# Fitting a minibinder to an ATP-cone domain

The binder covers a largely helical face of an ATP-cone domain-containing protein from Clostridium, along with the neighbouring strands and a short loop. The surface mixes hydrophobic patches with polar and charged side chains, and the 70-residue binder meets it with two helices.

Target sequence: MEIIKKSGKLEAFDESKLKTSIANSARDTKGVHLTESDLNSIVKDIKNIVKNIRKDNEKTSSYELIGIINDVLKKNKFHEVLKEYIAFNDKK

Starting binder: MSELEEIRENIRNFFVLDILSRGIPDIEELVEEVEKKAKKHGLDEELKERIIETIKELFEEGKDSYEDFV

Modelled complex:
Amino acid sequence: MEIIKKSGKLEAFDESKLKTSIANSARDTKGVHLTESDLNSIVKDIKNIVKNIRKDNEKTSSYELIGIINDVLKKNKFHEVLKEYIAFNDKK
Amino acid sequence: MSELEEIRENIRNFFVLDILSRGIPDIEELVEEVEKKAKKHGLDEELKERIIETIKELFEEGKDSYEDFV
Repeated sequence: MEIIKKSGKLEAFDESKLKTSIANSARDTKGVHLTESDLNSIVKDIKNIVKNIRKDNEKTSSYELIGIINDVLKKNKFHEVLKEYIAFNDKK
Repeated sequence: MSELEEIRENIRNFFVLDILSRGIPDIEELVEEVEKKAKKHGLDEELKERIIETIKELFEEGKDSYEDFV
């Protein structure tokens, strides 16, 4: 599966990179601790939603991915982690 | 609101913010940029139309503010 970056350039989807990015955002957030189980669940939910939207298409948009990450983190009550994730990724 | 609709609203908001950050002063150029980028990103027609509507609303608000300043 590939990600269409804001520039339009294609990048391979890296599940480990996504997990690390969320974990880093959680580490930078006061009063929040994500376990490996939490991270695996979050990434699994993100991947399931991407698959449901894109089905047979092996590409997703960076706009789509950030919108999905926003929803998953918010639904799981990780609002402060979400704020850190968006702030970091918005600069890119 | 369904989870899918919330996700689509999030996608719209992030897309609109990115497009507006480009500083394009002409609404017709903004709309053309939206159409080009939405196609490249494989966004469906309904989502594209909502994005265009949002950009036009925000552009008109800026235009009204400019005219009031004069």

All structures and binding effects described here are computed rather than measured. Each trial mutates the template, meaning the best design so far, and is judged against it.

## The first helix and the target's helical face

The first trial is I11F, at a binder isoleucine that rests against target Y63 and E64. If the binder takes on I11F, its engagement with the target will likely be severely impaired. The variant has no reliable modelled placement, perhaps because the ring needs more room than this site offers.

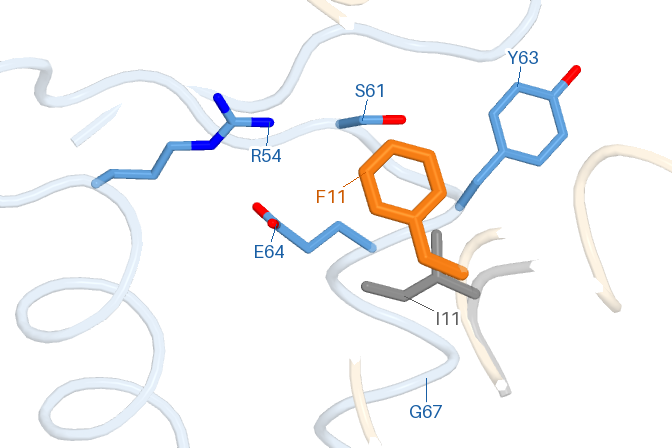
I11F near target Y63 and E64, with the old side chain gray, the new one orange and target residues blue. Each close-up shows one of several predicted models, with close polar atoms joined by dashes; the description keeps to bonds found in a majority of the models.

Next comes E6R+F14Y. Binder E6 forms a salt bridge with target K75 but lies near the like-charged D71, while F14 contacts target I66, G67, N70 and I86. Here the pair raises predicted binding. R6 bridges to D71, though it now neighbours the positive K75. Y14 keeps I66 and G67, loses I86 and hydrogen bonds to N70. Either mutation could be responsible, and both enter the template.

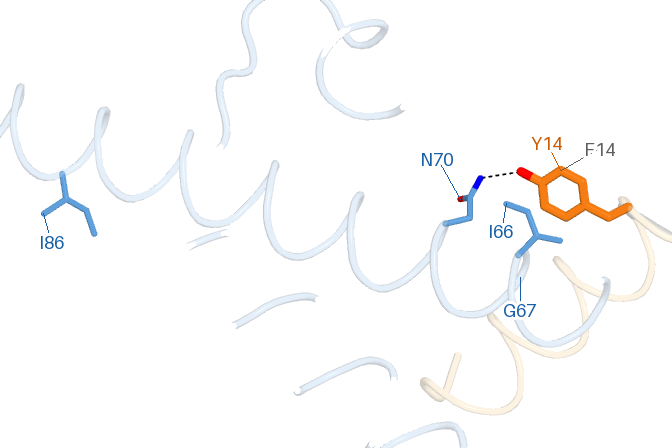
F14Y beside target I66, G67, N70 and I86.

## The end of the second helix

H41Q replaces a binder histidine nestled among target I4, S61 and Y63. It hydrogen bonds to S61 and the K5 backbone, and through its own backbone to R54. With H41Q, the modelled association seems to deteriorate sharply. Glutamine keeps most of these contacts, but the R54 bond disappears, as does binder K40's contact with target G8. A flexible amide may fill the site less precisely than the compact ring.

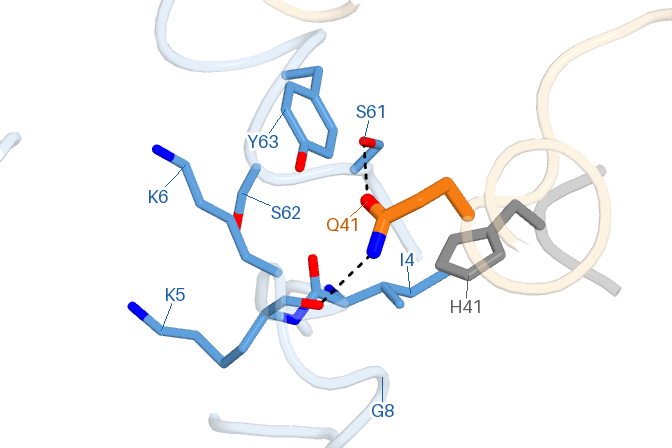
H41Q among target I4, K5, S61 and Y63.

H41Y puts a different ring in the same site. This variant, modelled with the target, is seemingly a far weaker binder. Its position is uncertain. Together with the glutamine result, this suggests that the site depends on histidine's particular size and hydrogen-bonding geometry.

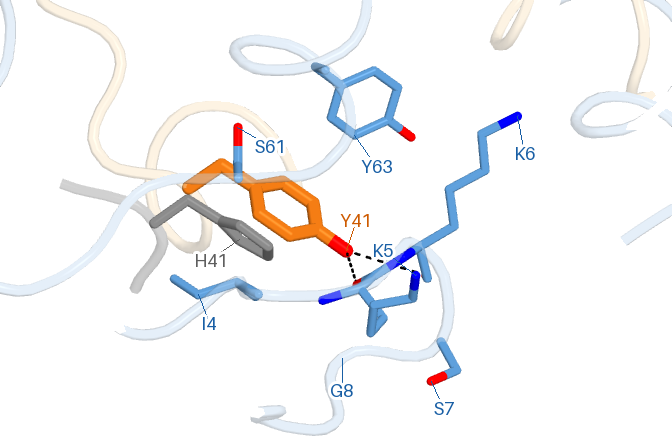
H41Y with target I4, K5, S61 and Y63.

## Along the first helix

I7T alters a binder isoleucine lying against target I49, I68 and D71. The resulting complex is predicted to hold together much less tightly than the template's. Threonine keeps I68 and hydrogen bonds to D71, but no longer reaches I49, and binder N10 loses its bond to the target G67 backbone. The new polar contact apparently cannot repay the lost hydrophobic burial.

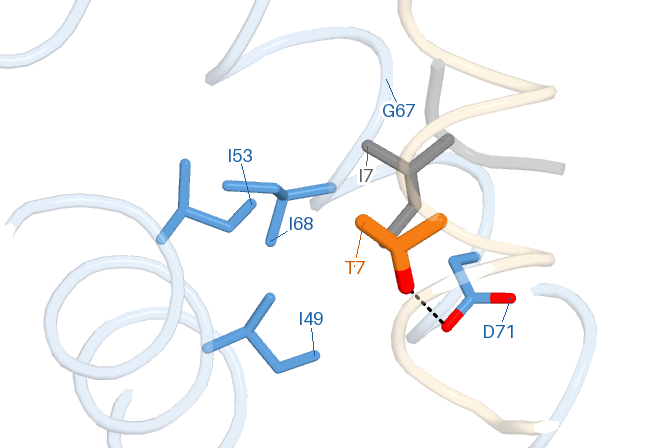
I7T near target I49, I68 and D71.

Y14N removes the binder ring that covers target I66 and G67 and bonds to N70. The variant is expected to bind far less tightly than the template. Asparagine only grazes target Y63, I66 and G67, and the bond from binder N10 to G67 again goes. A short side chain probably leaves this patch uncovered.

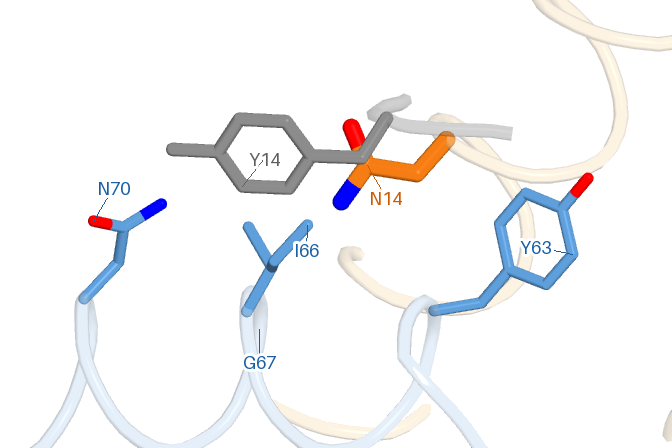
Y14N with target Y63, I66, G67 and N70.

N10T+I11V changes adjacent binder residues: N10 bonds to the target G67 backbone, and I11 meets Y63 and E64. If the binder takes on both, its engagement will likely be impaired. V11 keeps the same partners, while T10 touches G67 and N70 without the hydrogen bond. That missing bond is a plausible cause, although the two effects are not separated.

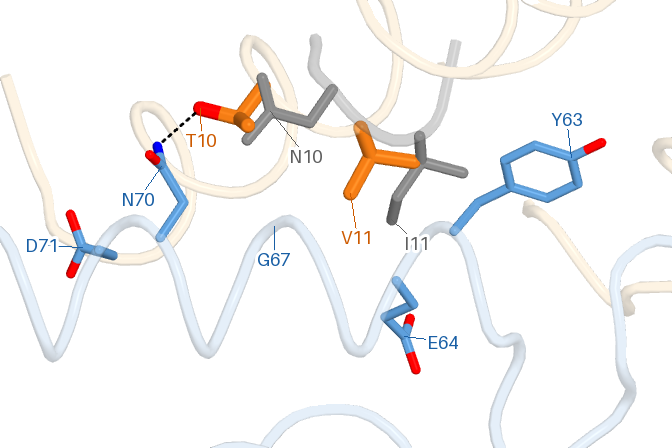
N10T+I11V facing target Y63, E64, G67 and N70.

I7R+G42Y pairs the binder position over target I49, I68 and D71 with a loop glycine that just brushes target R54. Here the mutations greatly lower predicted binding. The model cannot place the variant with confidence. Burying a charge among isoleucines could be costly, but the tyrosine may also contribute.

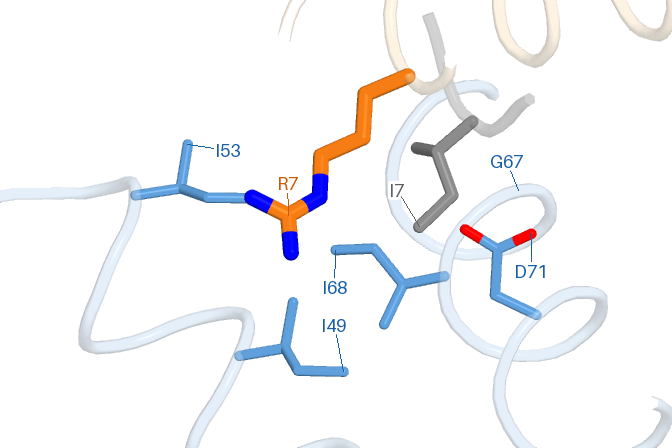
I7R near target I49, I68 and D71.

R6Y+Y14D replaces the binder arginine paired with target D71 and the tyrosine over I66 and G67. With these mutations, the modelled association seems to deteriorate drastically. No dependable arrangement emerges. Losing the ring at 14 would fit the asparagine result, though R6Y also removes the charge facing D71.

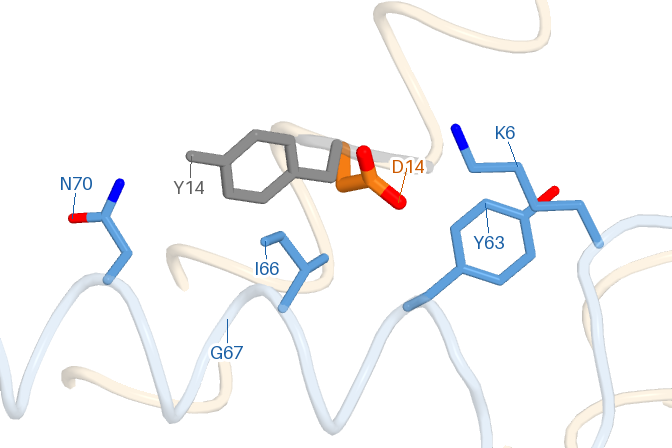
Y14D, laid onto the template's pose, with target I66, G67 and N70.

## The margins of the interface

K40M changes a lysine in the binder's second helix that leans on target G8. The variant, modelled in complex, is seemingly a stronger binder. Methionine keeps the G8 contact, and binder H41 gains one with target K6. An uncharged chain may settle more easily beside this lysine-bearing stretch of the target. M40 joins the template.

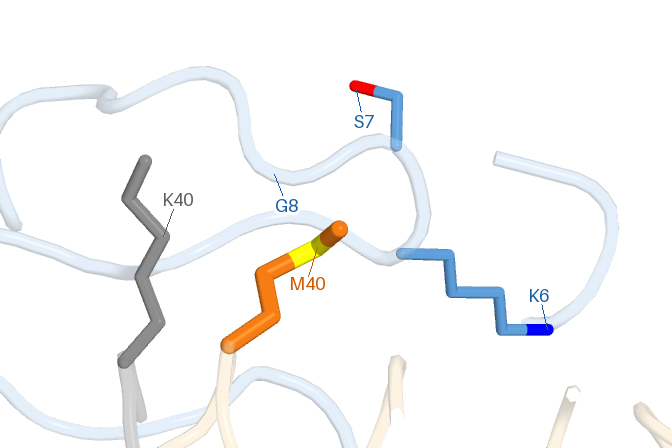
K40M beside target K6, S7 and G8.

R6K swaps the binder arginine that bridges to target D71 for another positive residue. The complex is predicted to be about as tight as the template's. Lysine makes only slight contact with D71, so the salt bridge appears dispensable. The template keeps R6.

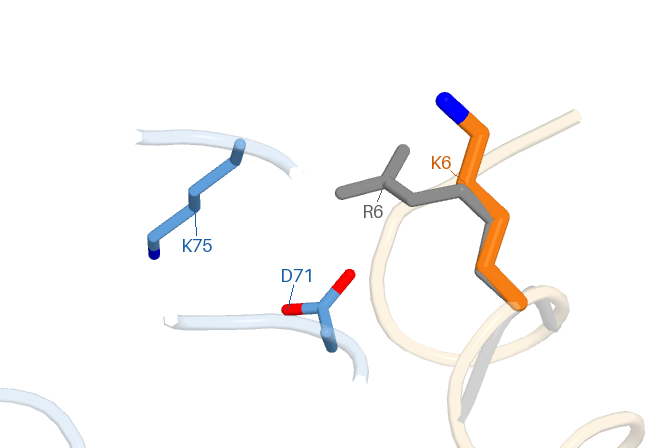
R6K near target D71 and K75.

L43F enlarges a binder loop residue that touches target E64. In the prediction, the variant should bind about as well as the template. Phenylalanine meets target Y63 instead, apparently trading one contact for another of similar value. L43 stays.

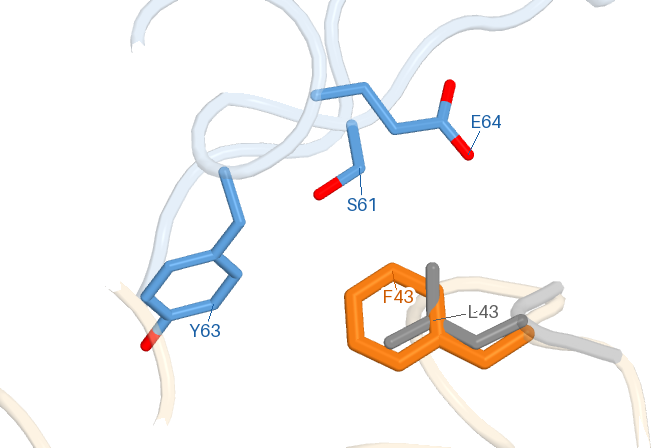
L43F with target S61, Y63 and E64.

## The middle of the first helix

I7K+I11V mutates both binder isoleucines, the first against target I49, I68 and D71, the second against Y63 and E64. If the binder takes on this pair, its engagement will likely be severely impaired. Its placement is unresolved. V11 kept its contacts in the earlier pairing, so suspicion falls on the lysine, without proof.

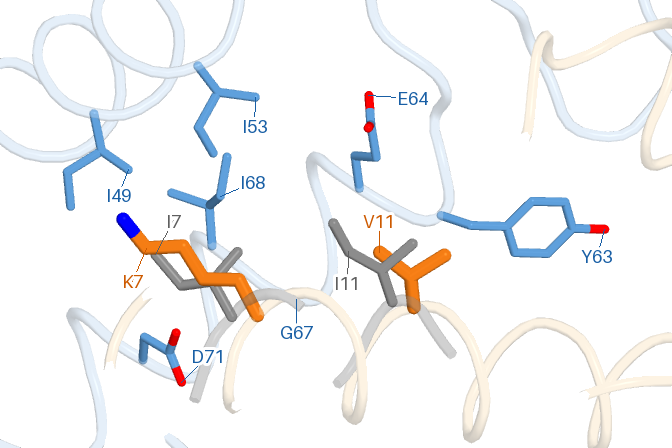
I7K+I11V across from target I49, Y63, E64, I68 and D71.

Y14S shortens the binder tyrosine, which in the current template contacts target I66, G67, N70 and I86 and still bonds to N70. Here Y14S lowers predicted binding steeply. Serine merely skims target Y63 and I66. A hydroxyl evidently offers little without the ring that extends it and covers the surface.

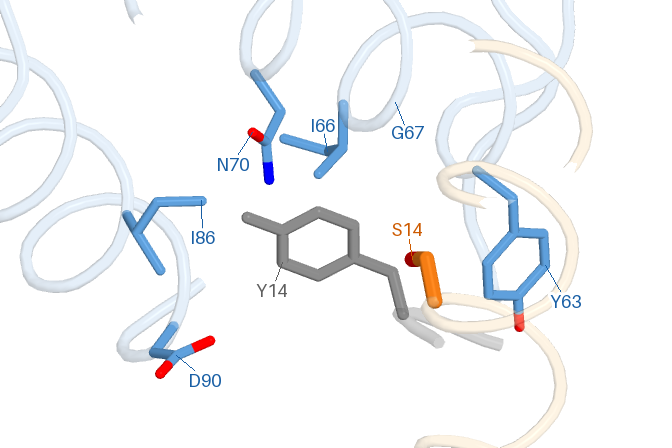
Y14S with target Y63, I66, G67, N70 and I86.

N10T now appears alone, replacing the binder asparagine that touches target G67 and N70 and bonds to the G67 backbone. With N10T, the modelled association seems to deteriorate markedly. Threonine keeps only a contact with G67, and binder Y14 loses G67 and I86. Asparagine's amide probably helps seat the helix. The contacts do not clearly explain why the loss exceeds that of N10T+I11V, which used an earlier template.

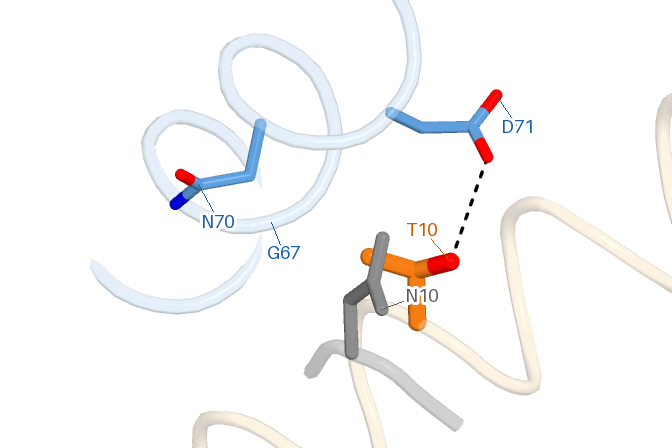
N10T beside target G67, N70 and D71.

I7Y brings an aromatic ring to the binder position over target I49, I68 and D71. The modelled variant is seemingly a much weaker binder. It finds no trustworthy docking position. Since the smaller threonine also fares poorly, the site appears to select for both shape and hydrophobicity.

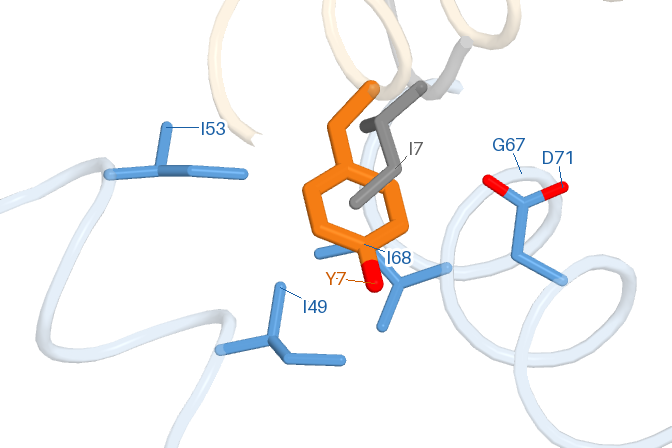
I7Y near target I49, I68 and D71.

## The loop after the second helix

G42L adds a side chain to the binder glycine that lightly touches target R54. The complex is predicted to be tighter than the template's. Leucine reaches target I4 and K59, and its backbone hydrogen bonds to R54, while binder L43 loses contact with E64. Covering additional nonpolar surface probably outweighs that loss, and L42 is kept.

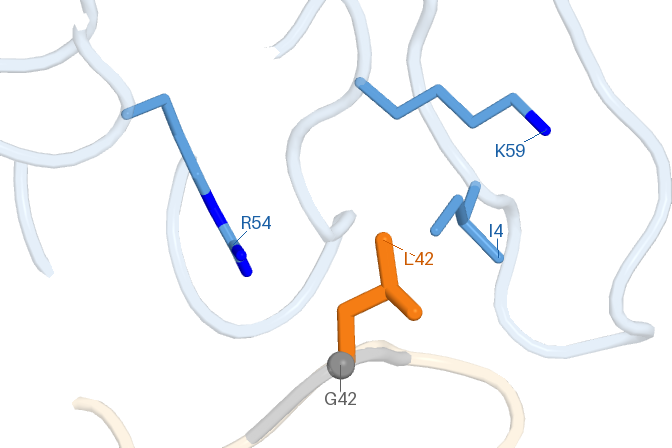
G42L among target I4, R54 and K59.

## What this target wants from a binder

The best design carries E6R+F14Y+K40M+G42L. It is predicted to bind far better than the starting binder, with a confidently modelled interface.

Final binder: MSELERIRENIRNYFVLDILSRGIPDIEELVEEVEKKAKMHLLDEELKERIIETIKELFEEGKDSYEDFV

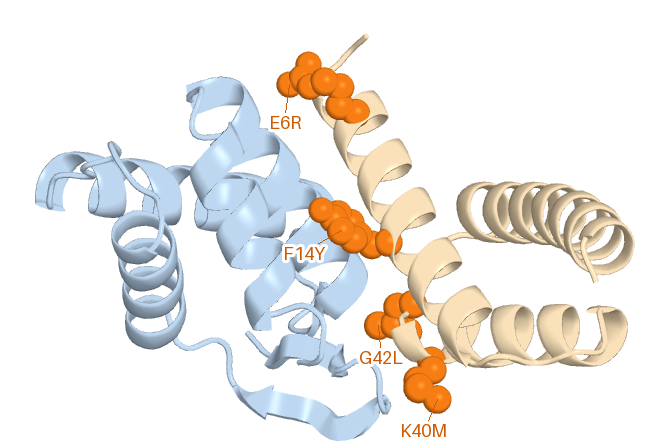
The final complex, with the target pale blue, the binder pale orange and side chains that differ from the start as orange spheres.

On the binder's first helix, the predictions favor isoleucine at 7 against target I49 and I68, asparagine at 10 bonding to the G67 backbone, and isoleucine at 11 against Y63 and E64. Position 14 appears to need an aromatic ring over target I66 and G67, with tyrosine adding a bond to N70. Arginine and lysine serve about equally at 6, near target D71.

At the end of the second helix and in the following loop, they favor histidine at 41, bonding to target S61 and the K5 backbone. Its best neighbours are nonpolar: methionine at 40 against target G8, and leucine at 42 against I4 and K59. Position 43 accepts leucine or phenylalanine.

The predictions argue against aromatic bulk at binder positions 7 and 11, threonine at 7 or 10, short polar residues at 14, and glutamine or tyrosine at 41. A positive charge at 7 also looks unfavorable, though it is only tried alongside other mutations. Overall, they favor preserving the closely fitted core and adding nonpolar contact at its edge.